The target was Immunity protein 51.

Target sequence: MIDINEIIKPFRFLEYEDRGSLILNVGEYLNSIFELRADEGFEGNGYDWGSLALVFLNEEVPHLKEDIGFDPEGSMFCVYSKNLKALKEFAVKFHEACEDEELIKNLFLKAELD

Starting binder sequence: QKKIDKELLRLFIKIYLELRKRRRASGRRFDFFRGMKERVKDMGIDEDEVMEYFAIVKLMLREEEEQ

Computed backbone of the complex, before any changes:
């Protein structure tokens, strides 16, 4: 049994009853990409992370659209789902995308301010 | 899978509901996570644990809205 949290650091996956959440304390991880569009108002807050994640959802894992919701805070990125399997797939693949500098920059260029 | 401290969870729910009441006084997006961290800062709780309990509260309250 693989602990998903070892794979997706610094994101954390958590589970409560039959639901789950993928969370990130924003402000450190990958923060330099948000600086690319700081003049437009991006600052790397949880809403900006949500905007980036939405592009990823729509372009890279559109089959998960019906299972994935966003609930950001200014200081926290937050994804939720009633489908734990879908959320785990989202978590692993989104983390992989974030570690791919070219891919994540290209996705971010399409993000809209929330 | 770590055991959830039910008394701590109850405290986080109480604080979250108090923060929700104060939201209307803000002309900006309200940052509940920052508010939660401020309210529990002296309790010796690791920030990752604060974030986990906070996220659980968000899940619980979304479930109530869906019902």

All structures and effects on binding described here were computed, and none was measured.

Against the starting design, Glu52Leu/Arg62Glu likely lost on binding by a wide margin. Both positions lay in the binder's third helix. Leu52 still packed against target Leu14 but gave up the glutamate's salt bridge to target Arg12. Arg62 had formed a salt bridge with target Asp71 and a hydrogen bond with Tyr80, whereas Glu62 made no stable contact. An acid near Asp71 was plausibly unfavorable, although the substitutions were not separated.

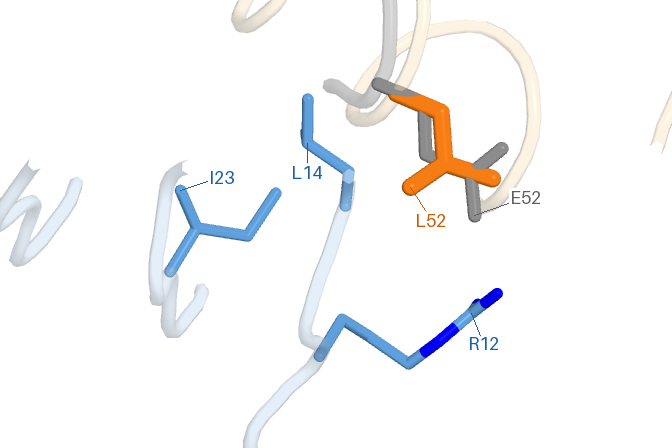
Glu52Leu beside target Arg12, Leu14 and Ile23, with the old side chain in gray, the new one in orange and target residues in blue. In every panel, a dashed line is a polar contact in that particular model; a bond that most other predictions lack is treated as absent in the text.

Once Glu52Asn was made, the predicted interaction was preserved, and the starting sequence remained the working design. Asparagine replaced the salt bridge to target Arg12 with a hydrogen bond and kept the packing on Leu14, suggesting that the negative charge was dispensable.

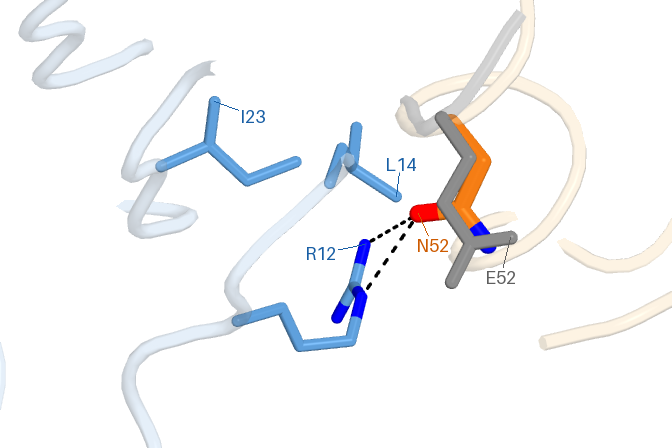
Glu52Asn with target Arg12, Leu14 and Ile23.

For the Glu52Ala variant, predicted affinity stayed level. Alanine retained only the contact with target Leu14, while the backbone of binder Asp48 hydrogen-bonded to target Arg12, as it had in the asparagine variant. Position 52 evidently needed no polar side chain.

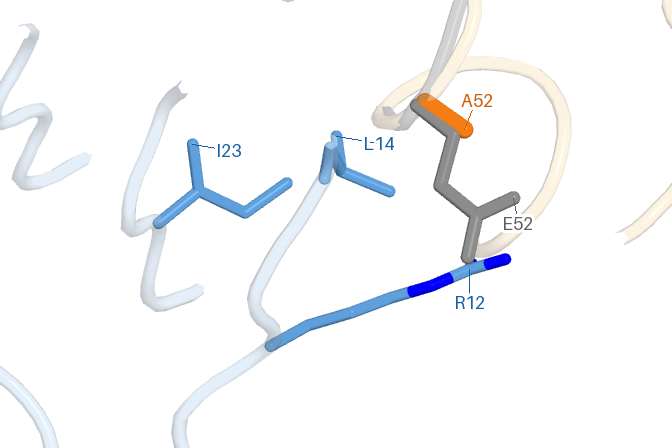
Glu52Ala with target Arg12, Leu14 and Ile23.

Against the working design, Glu66Asp likely tied on binding. At the end of the binder's third helix, the shorter acid kept the salt bridge to target Lys82, so chain length appeared to matter little.

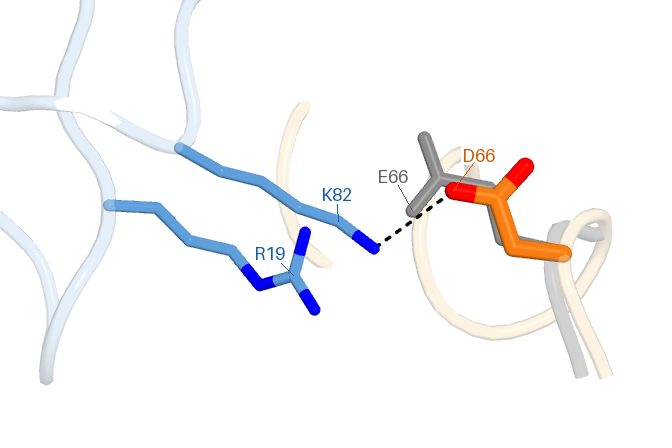
Glu66Asp with target Arg19 and Lys82.

With Arg62Lys in place, the modelled interaction was essentially unchanged. Lysine lost the hydrogen bond to target Tyr80 but still packed against its side chain and paired with Asp71. A long, positively charged residue seemed sufficient here.

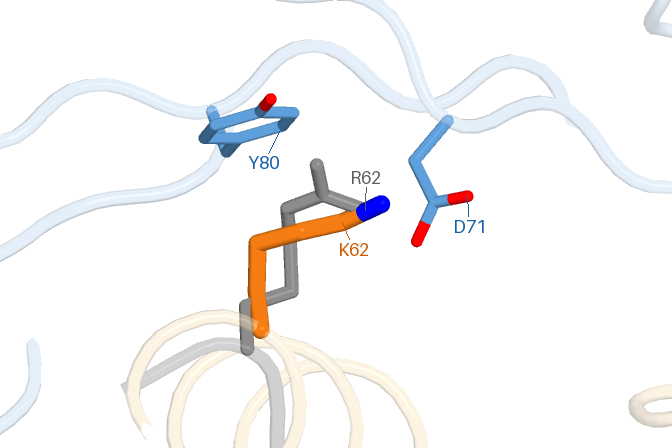
Arg62Lys with target Asp71 and Tyr80.

For the Glu52Pro variant, predicted affinity fell. Proline packed against target Arg12 and Leu14 without a salt bridge, and binder Glu47 lost its hydrogen bond to target Asn25. Because alanine had been tolerated, the likelier cause was strain in the helix, where proline cannot donate a backbone hydrogen bond.

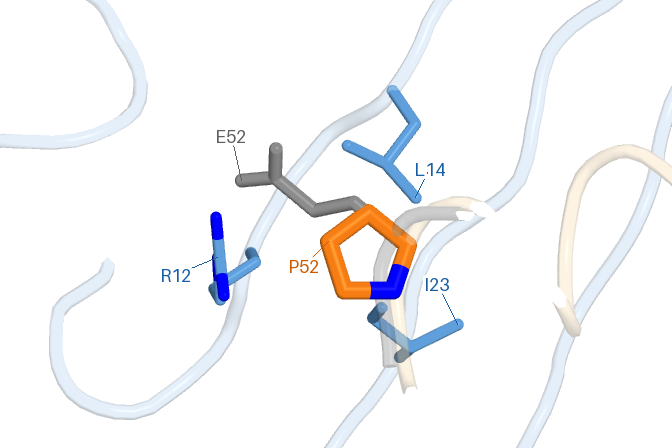
Glu52Pro with target Arg12, Leu14 and Ile23.

Against the working design, Met51Leu likely lost on binding. From the third helix, methionine had packed against target Ile23, Asn25 and Met76, and leucine no longer reached Asn25. The longer, unbranched side chain probably fitted this largely hydrophobic patch better.

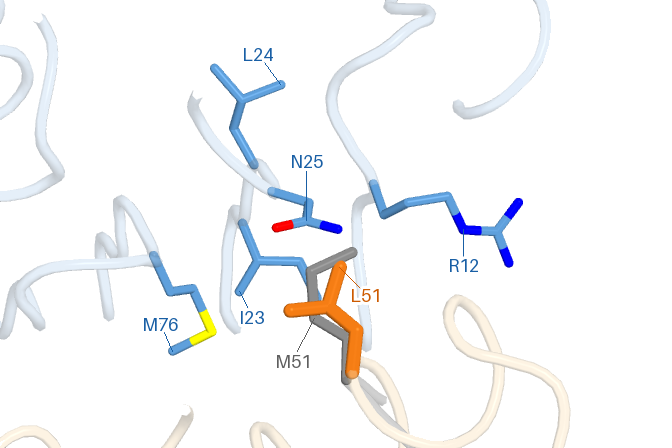
Met51Leu with target Arg12, Ile23, Leu24, Asn25 and Met76.

Once Asp31Glu/Lys58Arg was introduced, the predicted interaction was undermined. In the loop before the binder's second helix, Asp31 had hydrogen-bonded to target Ser75, whereas Glu31 bonded to the Gly74 backbone instead. In the third helix, Arg58 kept the salt bridges to target Asp71 and Glu73 but lost the packing on Met76. Binder Phe33 also lost contact with target Ser75 and Met76. The larger side chains may have disturbed the fit around this target loop, but their separate effects were unknown.

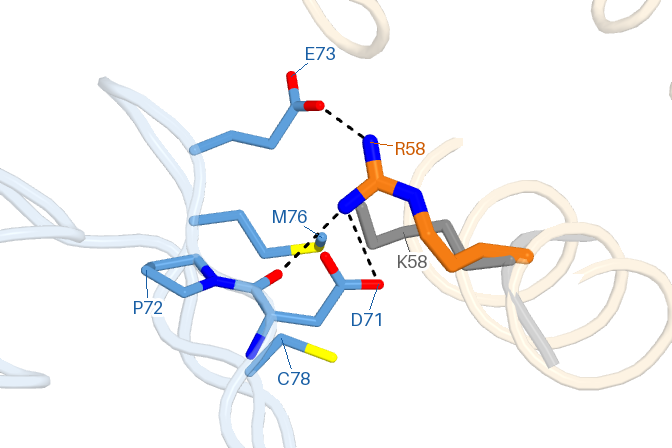
Lys58Arg with target Asp71, Pro72, Glu73, Met76 and Cys78.

For the Lys6Tyr/Glu63Arg variant, predicted affinity rose, and it became the working design. Position 6, in the first helix, made no stable target contact with either side chain. In the third helix, Glu63 had paired with target Arg19 but sat close to the like-charged Glu17. Arg63 formed salt bridges with target Glu17 and Asp18 and still packed on Arg19, despite their shared charge. Better matching to this acidic loop was the plausible explanation, although neither substitution was tested alone.

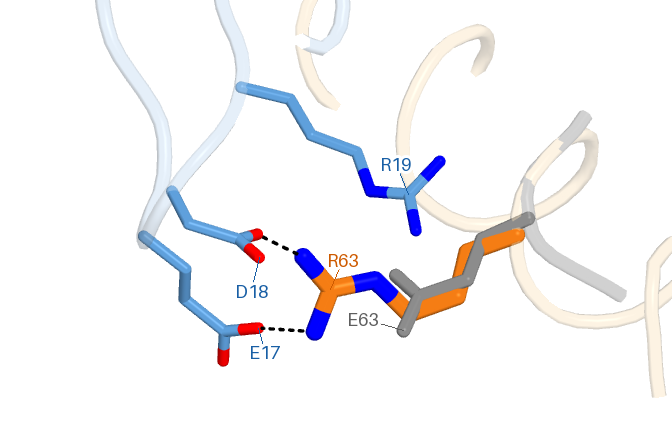
Glu63Arg with target Glu17, Asp18 and Arg19.

Against the new working design, Phe33Ile likely tied on binding and was not kept. In the second helix, phenylalanine had packed on target Glu73, Ser75 and Met76, whereas isoleucine only grazed Ser75. The salt bridge to target Asp114 also passed from binder Arg29 to Arg28. The contacts did not explain why the lost packing cost so little.

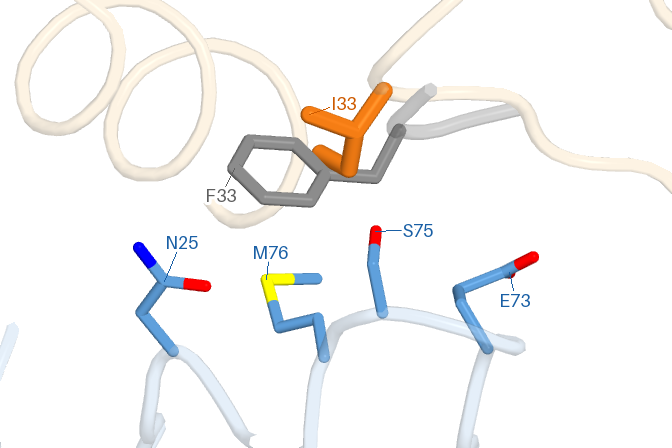
Phe33Ile with target Asn25, Glu73, Ser75 and Met76.

Once Arg62Pro was made, the computed interaction was weakened. Proline made no stable target contact, and binder Arg63 shifted to the vacated target Asp71 and Tyr80, abandoning Glu17 and Asp18. The missing charge and a distorted helix could both have contributed.

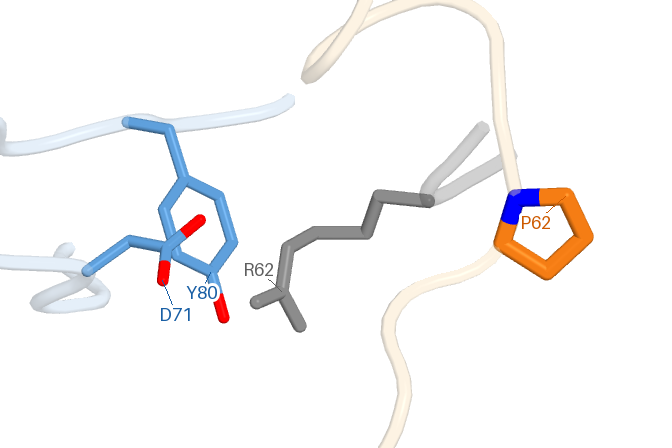
Arg62Pro with target Asp71 and Tyr80.

For the Phe33Tyr variant, predicted affinity stayed level, and phenylalanine was retained. Tyrosine reproduced the packing on target Glu73, Ser75 and Met76, and its hydroxyl added no hydrogen bond to the target.

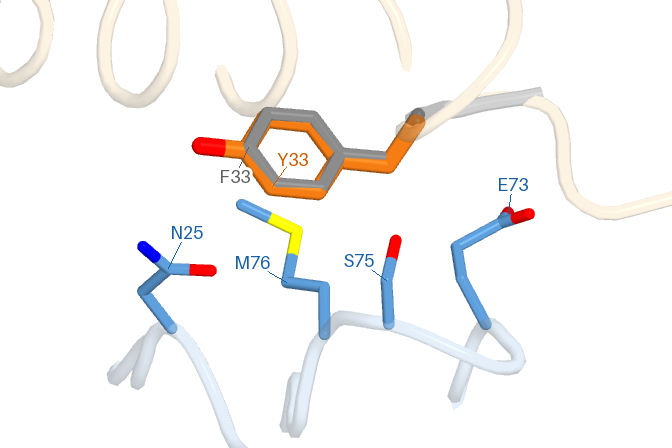
Phe33Tyr with target Asn25, Glu73, Ser75 and Met76.

Against the working design, Glu52Leu/Arg63Glu likely lost on binding. Leu52 packed on target Arg12 but lost the salt bridge and the Leu14 contact, and binder Met51 moved off target Met76. Glu63 gave up the salt bridges to target Glu17 and Asp18 and again placed a negative charge near Glu17. The result fitted a preference for arginine at 63, though Leu52 may have shared the cost.

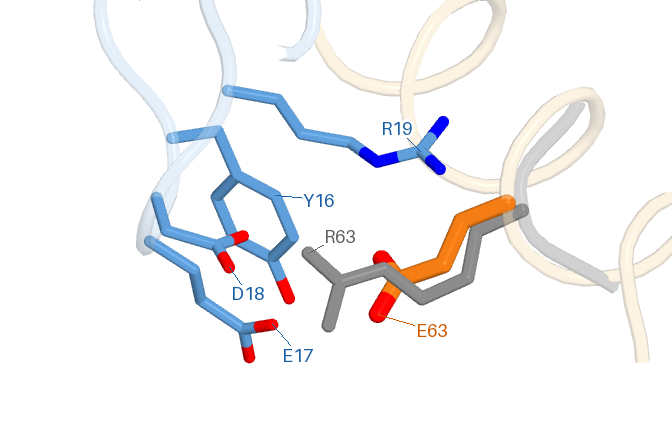
Arg63Glu with target Tyr16, Glu17, Asp18 and Arg19.

After Glu52Phe/Leu59Phe was introduced, the predicted interaction was undermined. Phe52 kept only the contact with target Leu14. Further along the helix, Phe59 retained leucine's packing on target Arg19 and Gly20 and extended to Tyr80 and Ser81. Binder Met51, however, lost target Asn25 and Met76, suggesting that one or both rings changed how the helix lay on the target.

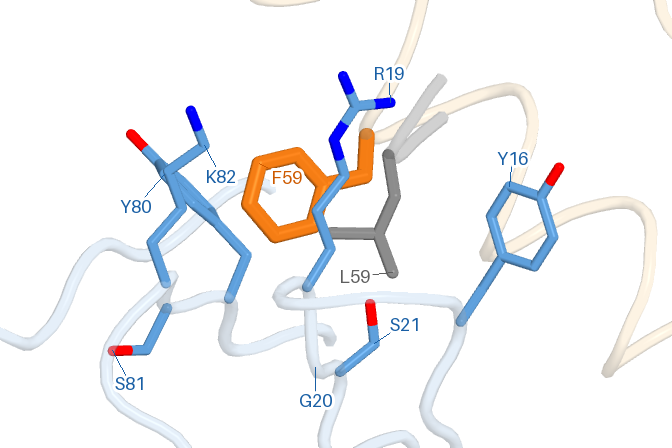
Leu59Phe with target Tyr16, Arg19, Gly20, Ser21, Tyr80, Ser81 and Lys82.

For the Phe30Leu/Glu47Pro variant, predicted affinity held steady, and the pair was not kept. Phe30, in the binder loop, had only brushed target Glu73, whereas Leu30 made backbone hydrogen bonds to target Tyr47 and Gly74. Pro47 lost the hydrogen bond to target Asn25, and binder Arg29 lost its salt bridge to target Asp114. Gains and losses may have cancelled, and proline was perhaps easier to accommodate near the start of the third helix.

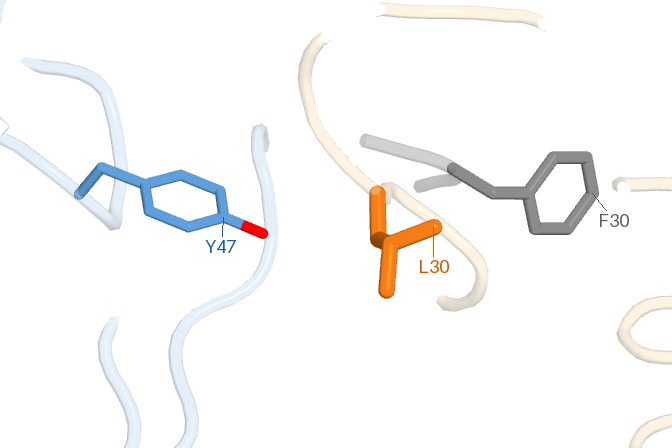
Phe30Leu with target Tyr47.

Against the working design, Asp48Tyr/Arg63Trp likely lost on binding. Early in the third helix, Tyr48 packed on target Arg12, which aspartate had scarcely reached. Trp63 still packed on target Arg19 but could not form salt bridges with Glu17 and Asp18. Their loss was the more apparent cause, although the substitutions were not tested separately.

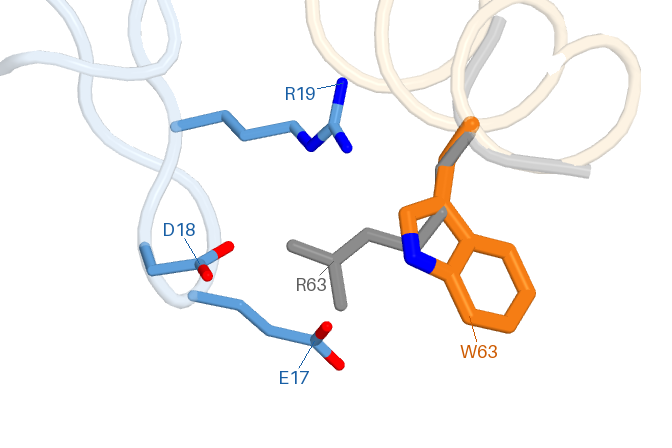
Arg63Trp with target Glu17, Asp18 and Arg19.

Once Arg34Glu was made, the predicted interaction was strengthened, and this variant became the working design. In the second helix, arginine had made only marginal contact with target Ser75, whereas glutamate packed against it. Binder Phe33 additionally reached target Asn25 and binder Gln1 engaged target Glu15, while binder Lys58 lost its packing on target Met76. Glu34 formed no salt bridge to the target, so the benefit may have come indirectly, from a reseating of the helix.

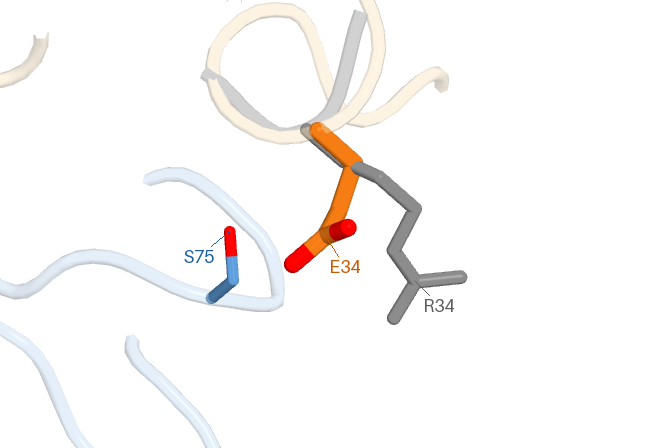
Arg34Glu with target Ser75.

For the Phe33Tyr variant of this design, predicted affinity fell, and phenylalanine was retained. Tyrosine kept the packing on target Glu73, Ser75 and Met76 but missed Asn25. Binder Glu47 lost its hydrogen bond to target Asn25, and binder Gln1 lost target Glu15. The same substitution had been neutral before Phe33 reached Asn25, suggesting that the hydroxyl suited only the earlier arrangement.

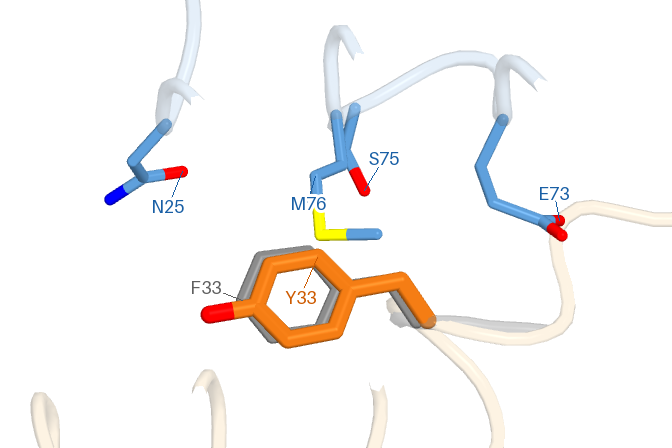
Phe33Tyr in the Glu34 background, with target Asn25, Glu73, Ser75 and Met76.

The best design overall carried Lys6Tyr/Arg34Glu/Glu63Arg. It was predicted to bind far better than the starting design, and its interface was modelled with confidence.

Final sequence: QKKIDYELLRLFIKIYLELRKRRRASGRRFDFFEGMKERVKDMGIDEDEVMEYFAIVKLMLRREEEQ

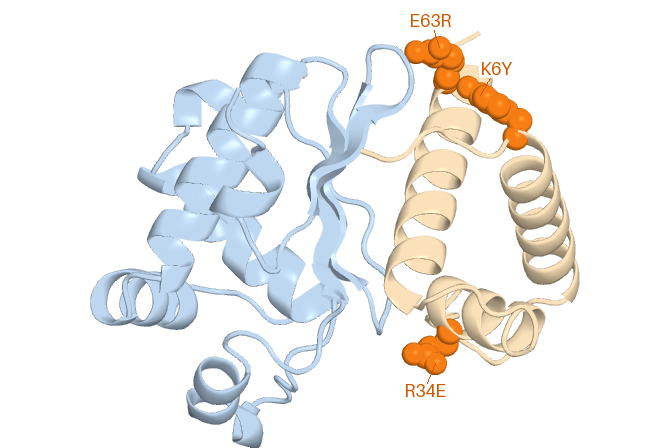
The final complex, with the target in pale blue, the binder in pale orange and the side chains that differ from the start as orange spheres.

Overall, the predictions favored a binder whose third helix laid a hydrophobic face on the target's strands and presented positive charges to its acidic loops. Methionine was preferred to leucine at binder position 51, against target Ile23, Asn25 and Met76. Binder Phe54, Ala55, Ile56 and Met60, which were never varied, completed that face together with Leu59. The favored charges were Lys58 at target Asp71 and Glu73, arginine or lysine at 62 beside target Asp71 and Tyr80, and Arg63 at target Glu17 and Asp18, although the evidence for 58 and 63 came from paired substitutions. Around target Ser75, the best model used binder Asp31 for hydrogen bonding and Phe33 and Glu34 for packing. Position 52 accepted glutamate, asparagine or alanine, and position 66 accepted either acid.

The predictions disfavored proline at binder positions 52 and 62, and tyrosine at 33 once Glu34 was present. With less certainty, because they appeared only in pairs, they also disfavored acids at 62 or 63, tryptophan at 63, and bulkier hydrophobic side chains at 52 and 59.